# Nanobody variants against a YCII-related protein

The target was a YCII-related domain-containing protein from Devosiaceae.

Target sequence: MKFLTMVKTLNPEVARQPPQALMQAIVQLGMEAGARMTETGGMSLAGTVSTRQGQLLTDGPFAEAKEMVGGYAIYELDSDAEIVRWTERFVELHRKHWPEWDGEVTILHLQQFNMAG

Starting nanobody: EVQVVESGGGLVQPGGSLRLSCAASGFTRLFVLFRVGWYRQAPGNQHERVAIITSDGSTDYPDSVKGRFTISRDNAKNTGYLQMNSLKSEDTAVYYCATTYRGFYGAEVEYWGQGTQVTVSS

Co-folded model of the target and the binder:
Amino acid sequence: MKFLTMVKTLNPEVARQPPQALMQAIVQLGMEAGARMTETGGMSLAGTVSTRQGQLLTDGPFAEAKEMVGGYAIYELDSDAEIVRWTERFVELHRKHWPEWDGEVTILHLQQFNMAG
Amino acid sequence: EVQVVESGGGLVQPGGSLRLSCAASGFTRLFVLFRVGWYRQAPGNQHERVAIITSDGSTDYPDSVKGRFTISRDNAKNTGYLQMNSLKSEDTAVYYCATTYRGFYGAEVEYWGQGTQVTVSS
Repeated sequence: MKFLTMVKTLNPEVARQPPQALMQAIVQLGMEAGARMTETGGMSLAGTVSTRQGQLLTDGPFAEAKEMVGGYAIYELDSDAEIVRWTERFVELHRKHWPEWDGEVTILHLQQFNMAG
Repeated sequence: EVQVVESGGGLVQPGGSLRLSCAASGFTRLFVLFRVGWYRQAPGNQHERVAIITSDGSTDYPDSVKGRFTISRDNAKNTGYLQMNSLKSEDTAVYYCATTYRGFYGAEVEYWGQGTQVTVSS
């Protein structure tokens, strides 16, 4: 089963600079996950494109990239229980190393389609 | 544990060559995400960047070493390399390898080695 996790900070005016200890712990958790975690990286909002009542609405692209920074990971796991456990461990690292952080991790199932060309 | 260790330093005559290695232990398959950089520090000076190689293989060099130094990486061995040719006395320094990843929250994570001495002297 393939999962995408996405993290965002809910209090960016307070939690501005993640501690190095947290960043190293996140890397260490990814190394422990090994082959289970197939992709990971930083993430920020580049813009949105939408339609409302037939009107095209474009916000961005943002020249300085919004400070809605976070990160993502893609996991190959056997169950929903496994991704919840990995995600809880990730959040606990924040509680330990960055206690002023308020944030959340969204967990998404990814359904892969085979695409020719 | 995660660590970076340099090797390959030594004494060499002007015009000679050395190859430095940067072993990144404990990185597993995540090494590919890290930028590898070589830096040097002579006594009384600040660190000077001498080479960078990104995860996609792009390289950058300051003019002081361009054309003489070549950075490379072997992601299967979690190792970076610095080939130093046409060495000059002003290349004498402690050379440091650093691995850097811009990760979650746009923050950089860095792992530095302890350094390896390079001495260019007749």

All structures were predicted, and each reported effect rests on a computed assessment of the interface rather than a measurement.

## Phe27 to Ala, Phe34 to Tyr

With these two CDR1 swaps, the nanobody was predicted to bind worse than the starting design. Phe27 had rested against target Met31, while Phe34 grazed target Val27. The mutant could not be placed reliably, so lost packing at Met31 was only a possible cause.

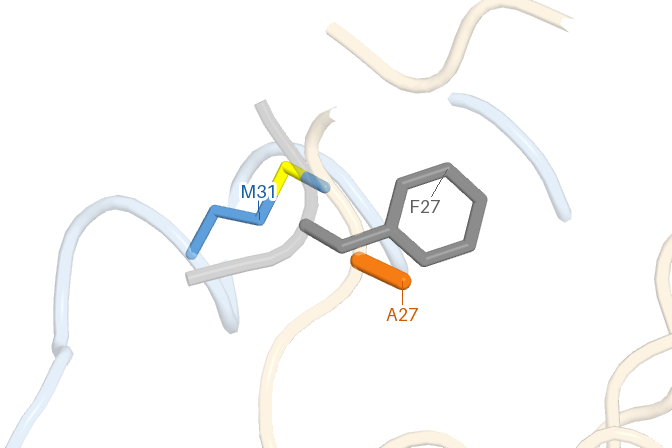
Phe27 to Ala beside target Met31, with the old side chain gray, the new one orange and the target blue. In every panel, a dashed line is a polar contact in that particular model; the discussion ignores those that don't recur across predictions.

## Phe27 to Arg, Tyr105 to Phe

The modelled interface deteriorated with Arg27 and Phe105, leaving no dependable pose. In CDR3, Tyr105 had packed against target Val7, Pro18, Gly70 and Trp98 and hydrogen-bonded to His94. Phenylalanine lacks the hydroxyl for that bond, although placing a charge beside target Met31 may also have mattered.

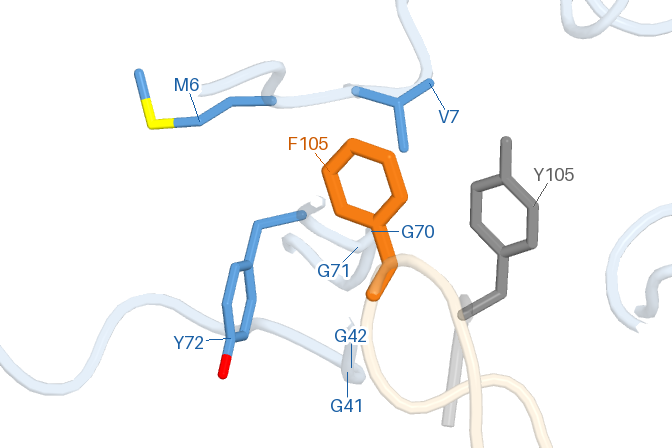
Tyr105 to Phe, overlaid on the earlier pose near target Val7, Gly70 and Tyr72.

## Gly103 to Ile, Tyr111 to Glu

This CDR3 pair was predicted to be damaging. Gly103 had brushed target Met23 and Gly42, and Tyr111 had lightly touched target Gln24 and Val27. Branched isoleucine may have strained the loop, but the mutant's position was too uncertain to tell.

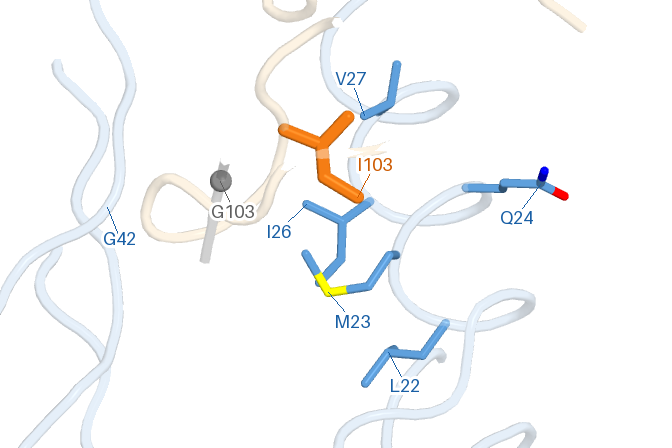
Gly103 to Ile, overlaid on the earlier pose near target Met23 and Gly42.

## Tyr105 to Thr, Tyr111 to Ser

Replacing both tyrosines with small polar residues was expected to give a far weaker binder. No clear pose emerged. Threonine probably could neither fill the space between target Val7, Pro18 and Trp98 nor reach His94. The starting design remained the current lead.

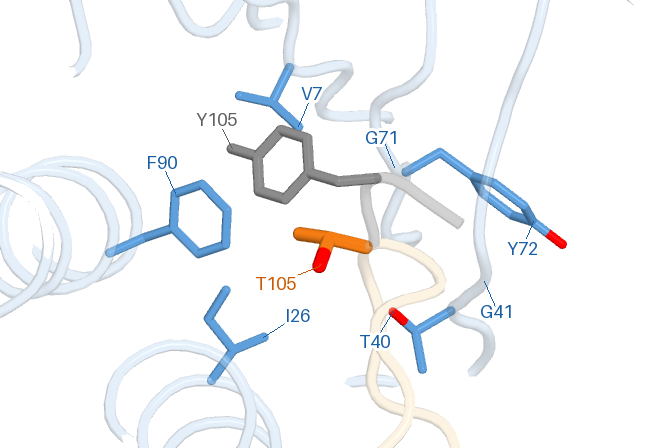
Tyr105 to Thr, overlaid on the earlier pose near target Val7, Tyr72 and Phe90.

## Leu30 to Tyr, Glu110 to His

The modelled interface improved with Tyr30 and His110, and this mutant became the current lead. In CDR1, Tyr30 kept leucine's contacts with target Gly30, Met31 and Met37 and added a hydrogen bond to the Gly34 backbone. In CDR3, His110 formed a backbone hydrogen bond with target Gln24, which glutamate had only skimmed. Binder Tyr101 also gained contact with target Val27. Either swap could have supplied the benefit.

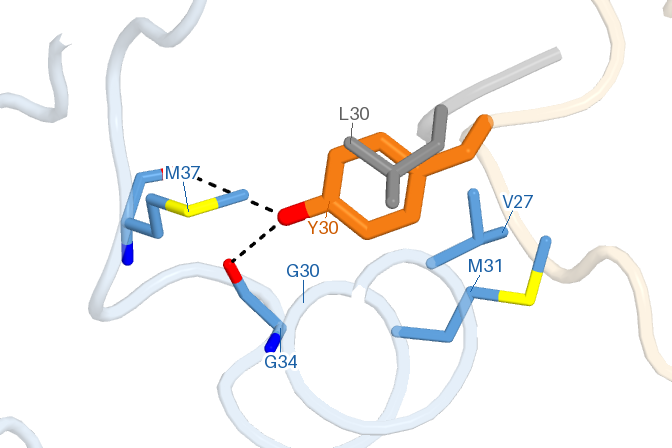
Leu30 to Tyr beside target Gly30, Met31, Gly34 and Met37.

## Gly26 to Phe, Phe104 to Tyr

Together, Phe26 and Tyr104 were predicted to be advantageous, and both were carried forward. Phe26 gave CDR1 a ring against target Met31, though binder Phe34 lost contact there. In CDR3, Tyr104 stayed against target Val7, Gly71, Tyr72 and Phe90 while adding hydrogen bonds to Thr40 and the Tyr72 backbone. Its hydroxyl plausibly satisfied polar groups on these strands, but its contribution was not isolated.

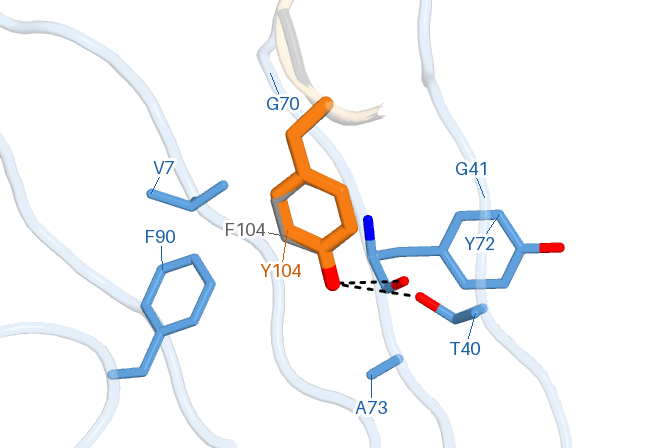
Phe104 to Tyr among target Val7, Thr40, Tyr72 and Phe90.

## Tyr30 to Val, Tyr111 to Trp

The mutant carrying Val30 and Trp111 was predicted to bind better and became the current lead. Tyr30 had covered target Val27, Gly30 and Met31, whereas valine touched only Met31. Trp111 extended tyrosine's contact with target Gln24 to Val27, and binder His110 gained packing against target Gln20. The larger indole may have covered this helix well enough to outweigh the reduced CDR1 contact.

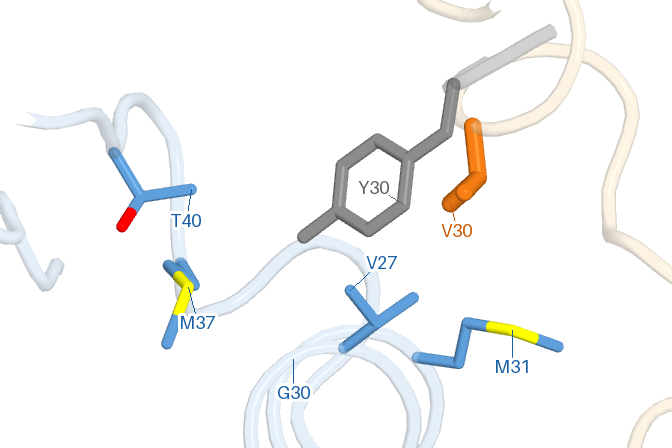
Tyr30 to Val near target Val27, Gly30 and Met31.

## Arg29 to Tyr, Tyr105 to Gly

These swaps were predicted to be severely damaging, with no trustworthy pose. Arg29 in CDR1 had hydrogen-bonded to the backbone of target Gly34. Glycine could in principle keep Tyr105's backbone bond to target Gly70, but none of its ring packing, so two anchors may have weakened together.

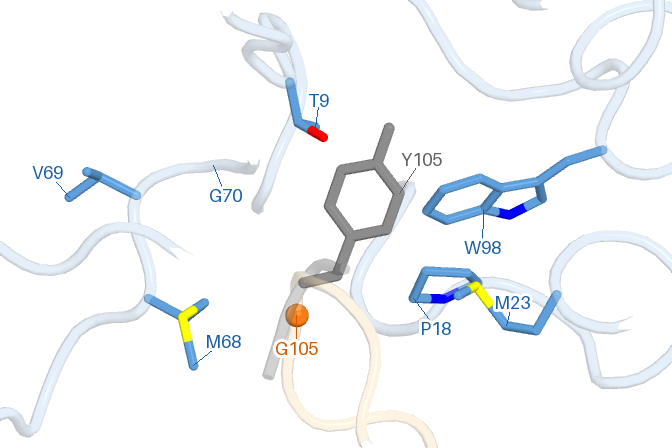
Tyr105 to Gly near target Pro18, Gly70 and Trp98.

## Val109 to Leu, Trp111 to Tyr

The modelled interface deteriorated sharply with Leu109 and Tyr111. Leucine kept valine's contacts with target Met23 and Gln24 but lost Val27, and tyrosine made no stable contact. Binder Val2, Phe27 and Val30 all left target Met31, with Val30 moving to target Met37, Thr38 and Glu39. The fit of CDR3 along the helix seemed to influence where CDR1 sat.

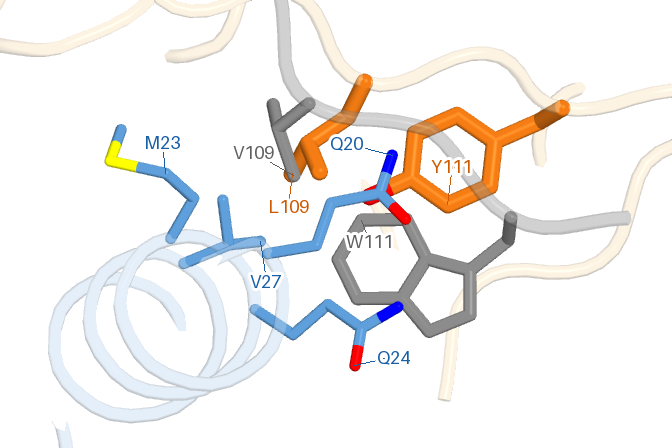
Val109 to Leu and Trp111 to Tyr beside target Met23, Gln24 and Val27.

## Gly106 to Tyr, Trp111 to Thr

A much weaker binder was expected from this CDR3 pair. Unlike glycine, Tyr106 engaged the target, reaching Val7, Pro18, Gly70 and His94, the partners of binder Tyr105 in the current lead. However, the pose shifted, Thr111 lost tryptophan's helix contacts, and binder Val2, Phe27 and Val30 parted from target Met31. The new contacts apparently did not repay those losses.

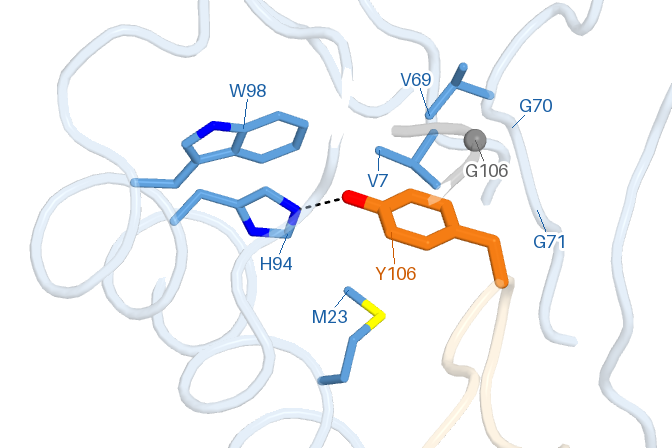
Gly106 to Tyr near target Val7, Gly70 and His94, with the old binder overlaid on the new pose.

## Tyr104 to Phe, His110 to Glu

Restoring these two starting residues gave a mutant predicted to bind far worse. Phe104 kept most of the ring packing but lost target Ile26 and the hydrogen bonds to Thr40 and Tyr72. Glu110 retained backbone bonds with target Gln20 and Gln24 but no longer packed against Gln20. Binder Val30 also lost target Met31. This mutant alone could not show which swap cost more.

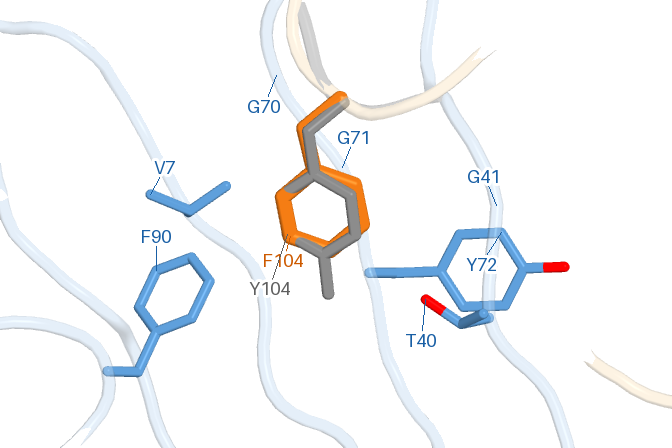
Tyr104 to Phe among target Thr40, Tyr72 and Phe90.

## Val30 to Ala, Val109 to Leu

With Ala30 and Leu109, the modelled interface deteriorated greatly and no reliable placement remained. Alanine offered less surface to target Met31, while leucine may have fitted poorly in valine's place against target Met23, Gln24 and Val27.

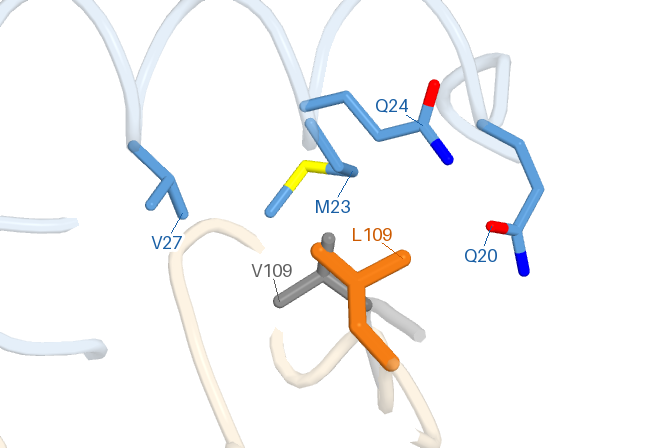
Val109 to Leu beside target Met23, Gln24 and Val27.

## Gly103 to Asn, Trp111 to Thr

The combination of Asn103 and Thr111 was predicted to be highly damaging. The pose was unresolved, but threonine probably could not span target Gln24 and Val27 as tryptophan had. Losing glycine's flexibility may also have hindered CDR3.

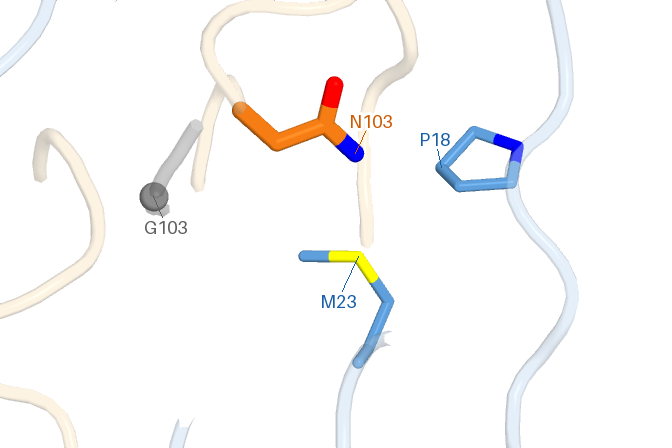
Gly103 to Asn near target Pro18 and Met23.

## Phe27 to Arg, Tyr104 to Phe

These swaps were predicted to be tolerated, with little net change, and the current lead was kept. Arg27 only grazed target Met31, where phenylalanine had packed, and Phe104 again lacked the bonds to target Thr40 and Tyr72. Both features therefore seemed dispensable here. By inference, His110 to Glu and Tyr105 to Phe were the likelier liabilities in the earlier mutants sharing these swaps.

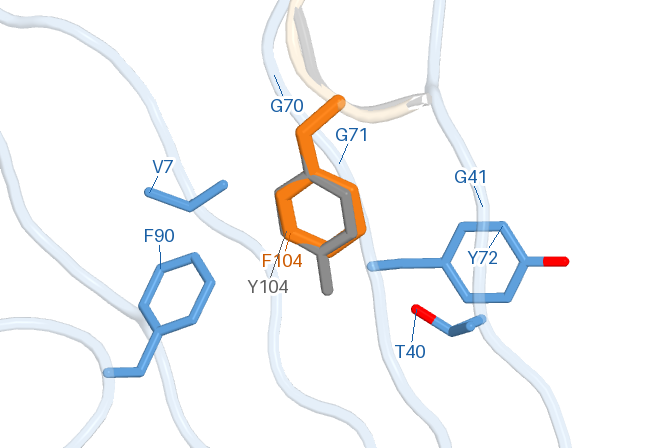
Tyr104 to Phe beside target Val7, Thr40 and Tyr72.

## Tyr104 to Asn, Tyr105 to Val

Without its neighbouring CDR3 rings, the nanobody was expected to be a far weaker binder, and it found no convincing pose. Asparagine and valine were probably too small to replace the packing against target Val7, Tyr72, Phe90 and Trp98.

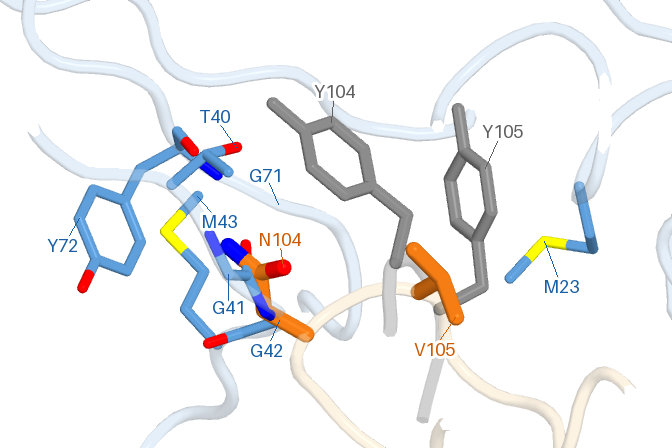
Tyr104 to Asn and Tyr105 to Val, overlaid on the earlier pose near target Thr40, Gly71 and Tyr72.

## Phe27 to Tyr, Tyr105 to Trp

This mutant was predicted to bind much worse. Tyr27 still met target Met31. Trp105 kept a hydrogen bond to target His94 and spread onto Lys8, Met23 and Trp101, but its backbone bond to Gly70 was absent, and binder Tyr104 lost target Gly41. The bulkier ring may have displaced the loop despite touching more of the target.

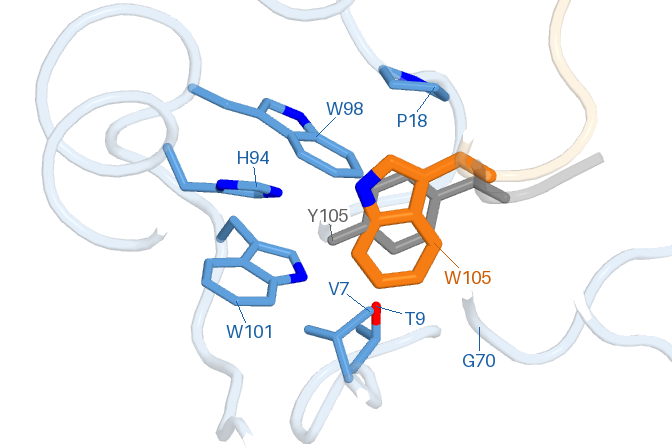
Tyr105 to Trp among target Gly70, His94, Trp98 and Trp101.

## His110 to Asp, Trp111 to Tyr

Asp110 and Tyr111 together made the modelled interface deteriorate severely. Aspartate lost histidine's backbone bonds with target Gln20 and Gln24, and tyrosine reached target Gln24 but not Val27. The pose shifted, and binder Phe27 and Val30 left target Met31, again suggesting that this end of CDR3 helped position CDR1.

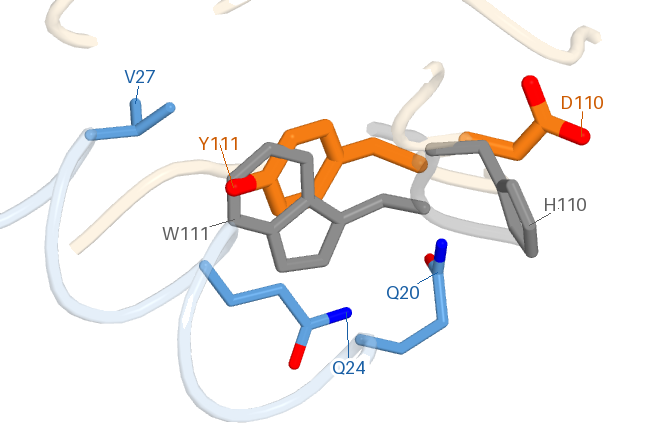
His110 to Asp and Trp111 to Tyr beside target Gln20, Gln24 and Val27.

## Val30 to Asp, Tyr104 to Arg

Introducing Asp30 and Arg104 was predicted to be very damaging, and the binder's placement became uncertain. Both swaps put charges at largely nonpolar sites, beside target Met31 and among target Val7, Ile26 and Phe90, where shedding water would probably be costly.

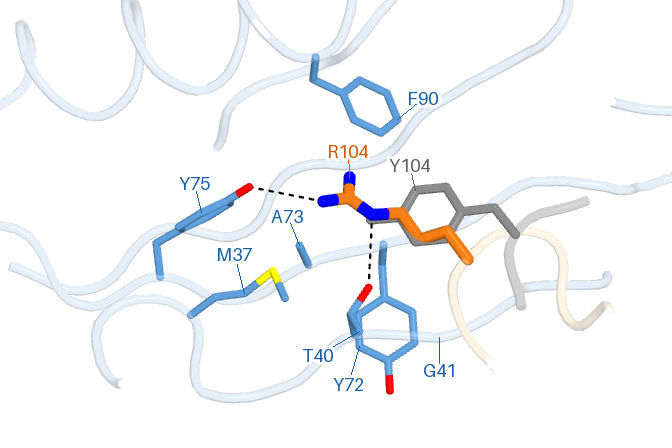
Tyr104 to Arg near target Thr40, Tyr72 and Phe90.

## Gly26 to Phe, Leu30 to Val, Phe104 to Tyr, Glu110 to His, Tyr111 to Trp

The best design overall carried these swaps. It was predicted to bind far better than the starting nanobody, with moderate confidence in its modelled interface.

Final sequence: EVQVVESGGGLVQPGGSLRLSCAASFFTRVFVLFRVGWYRQAPGNQHERVAIITSDGSTDYPDSVKGRFTISRDNAKNTGYLQMNSLKSEDTAVYYCATTYRGYYGAEVHWWGQGTQVTVSS

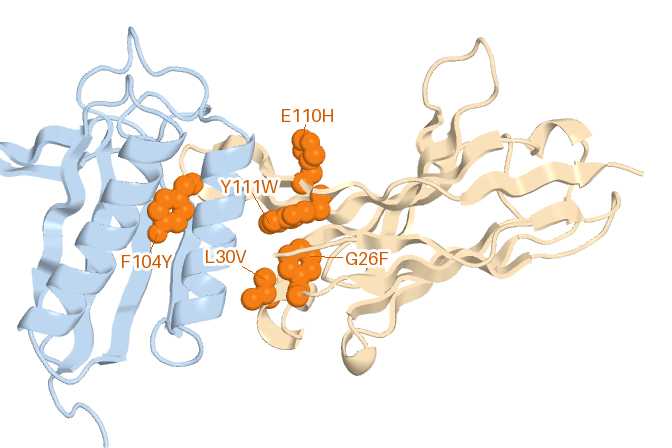
The whole final complex, with the target pale blue, the binder pale orange and side chains that differ from the start as orange spheres.

## What this target wants from a binder

The predictions favored an interface carried by CDR3. Binder position 104 suited tyrosine or phenylalanine against target Val7, Tyr72 and Phe90. Position 105 appeared to need tyrosine specifically, combining ring packing with hydrogen bonds to target His94 and Gly70. Along the target helix from Gln20 to Val27, the favored binder residues were compact Val109, His110 rather than an acid, and broad Trp111. Nonpolar CDR1 side chains and framework Val2 covered target Met31, with some latitude at binder positions 27 and 30.

The predictions argued against replacing binder Gly103 or Tyr105, enlarging Val109, shrinking Trp111, or adding charge at positions 30 and 104. Because every mutant paired two swaps, each of these single-position preferences remains an inference.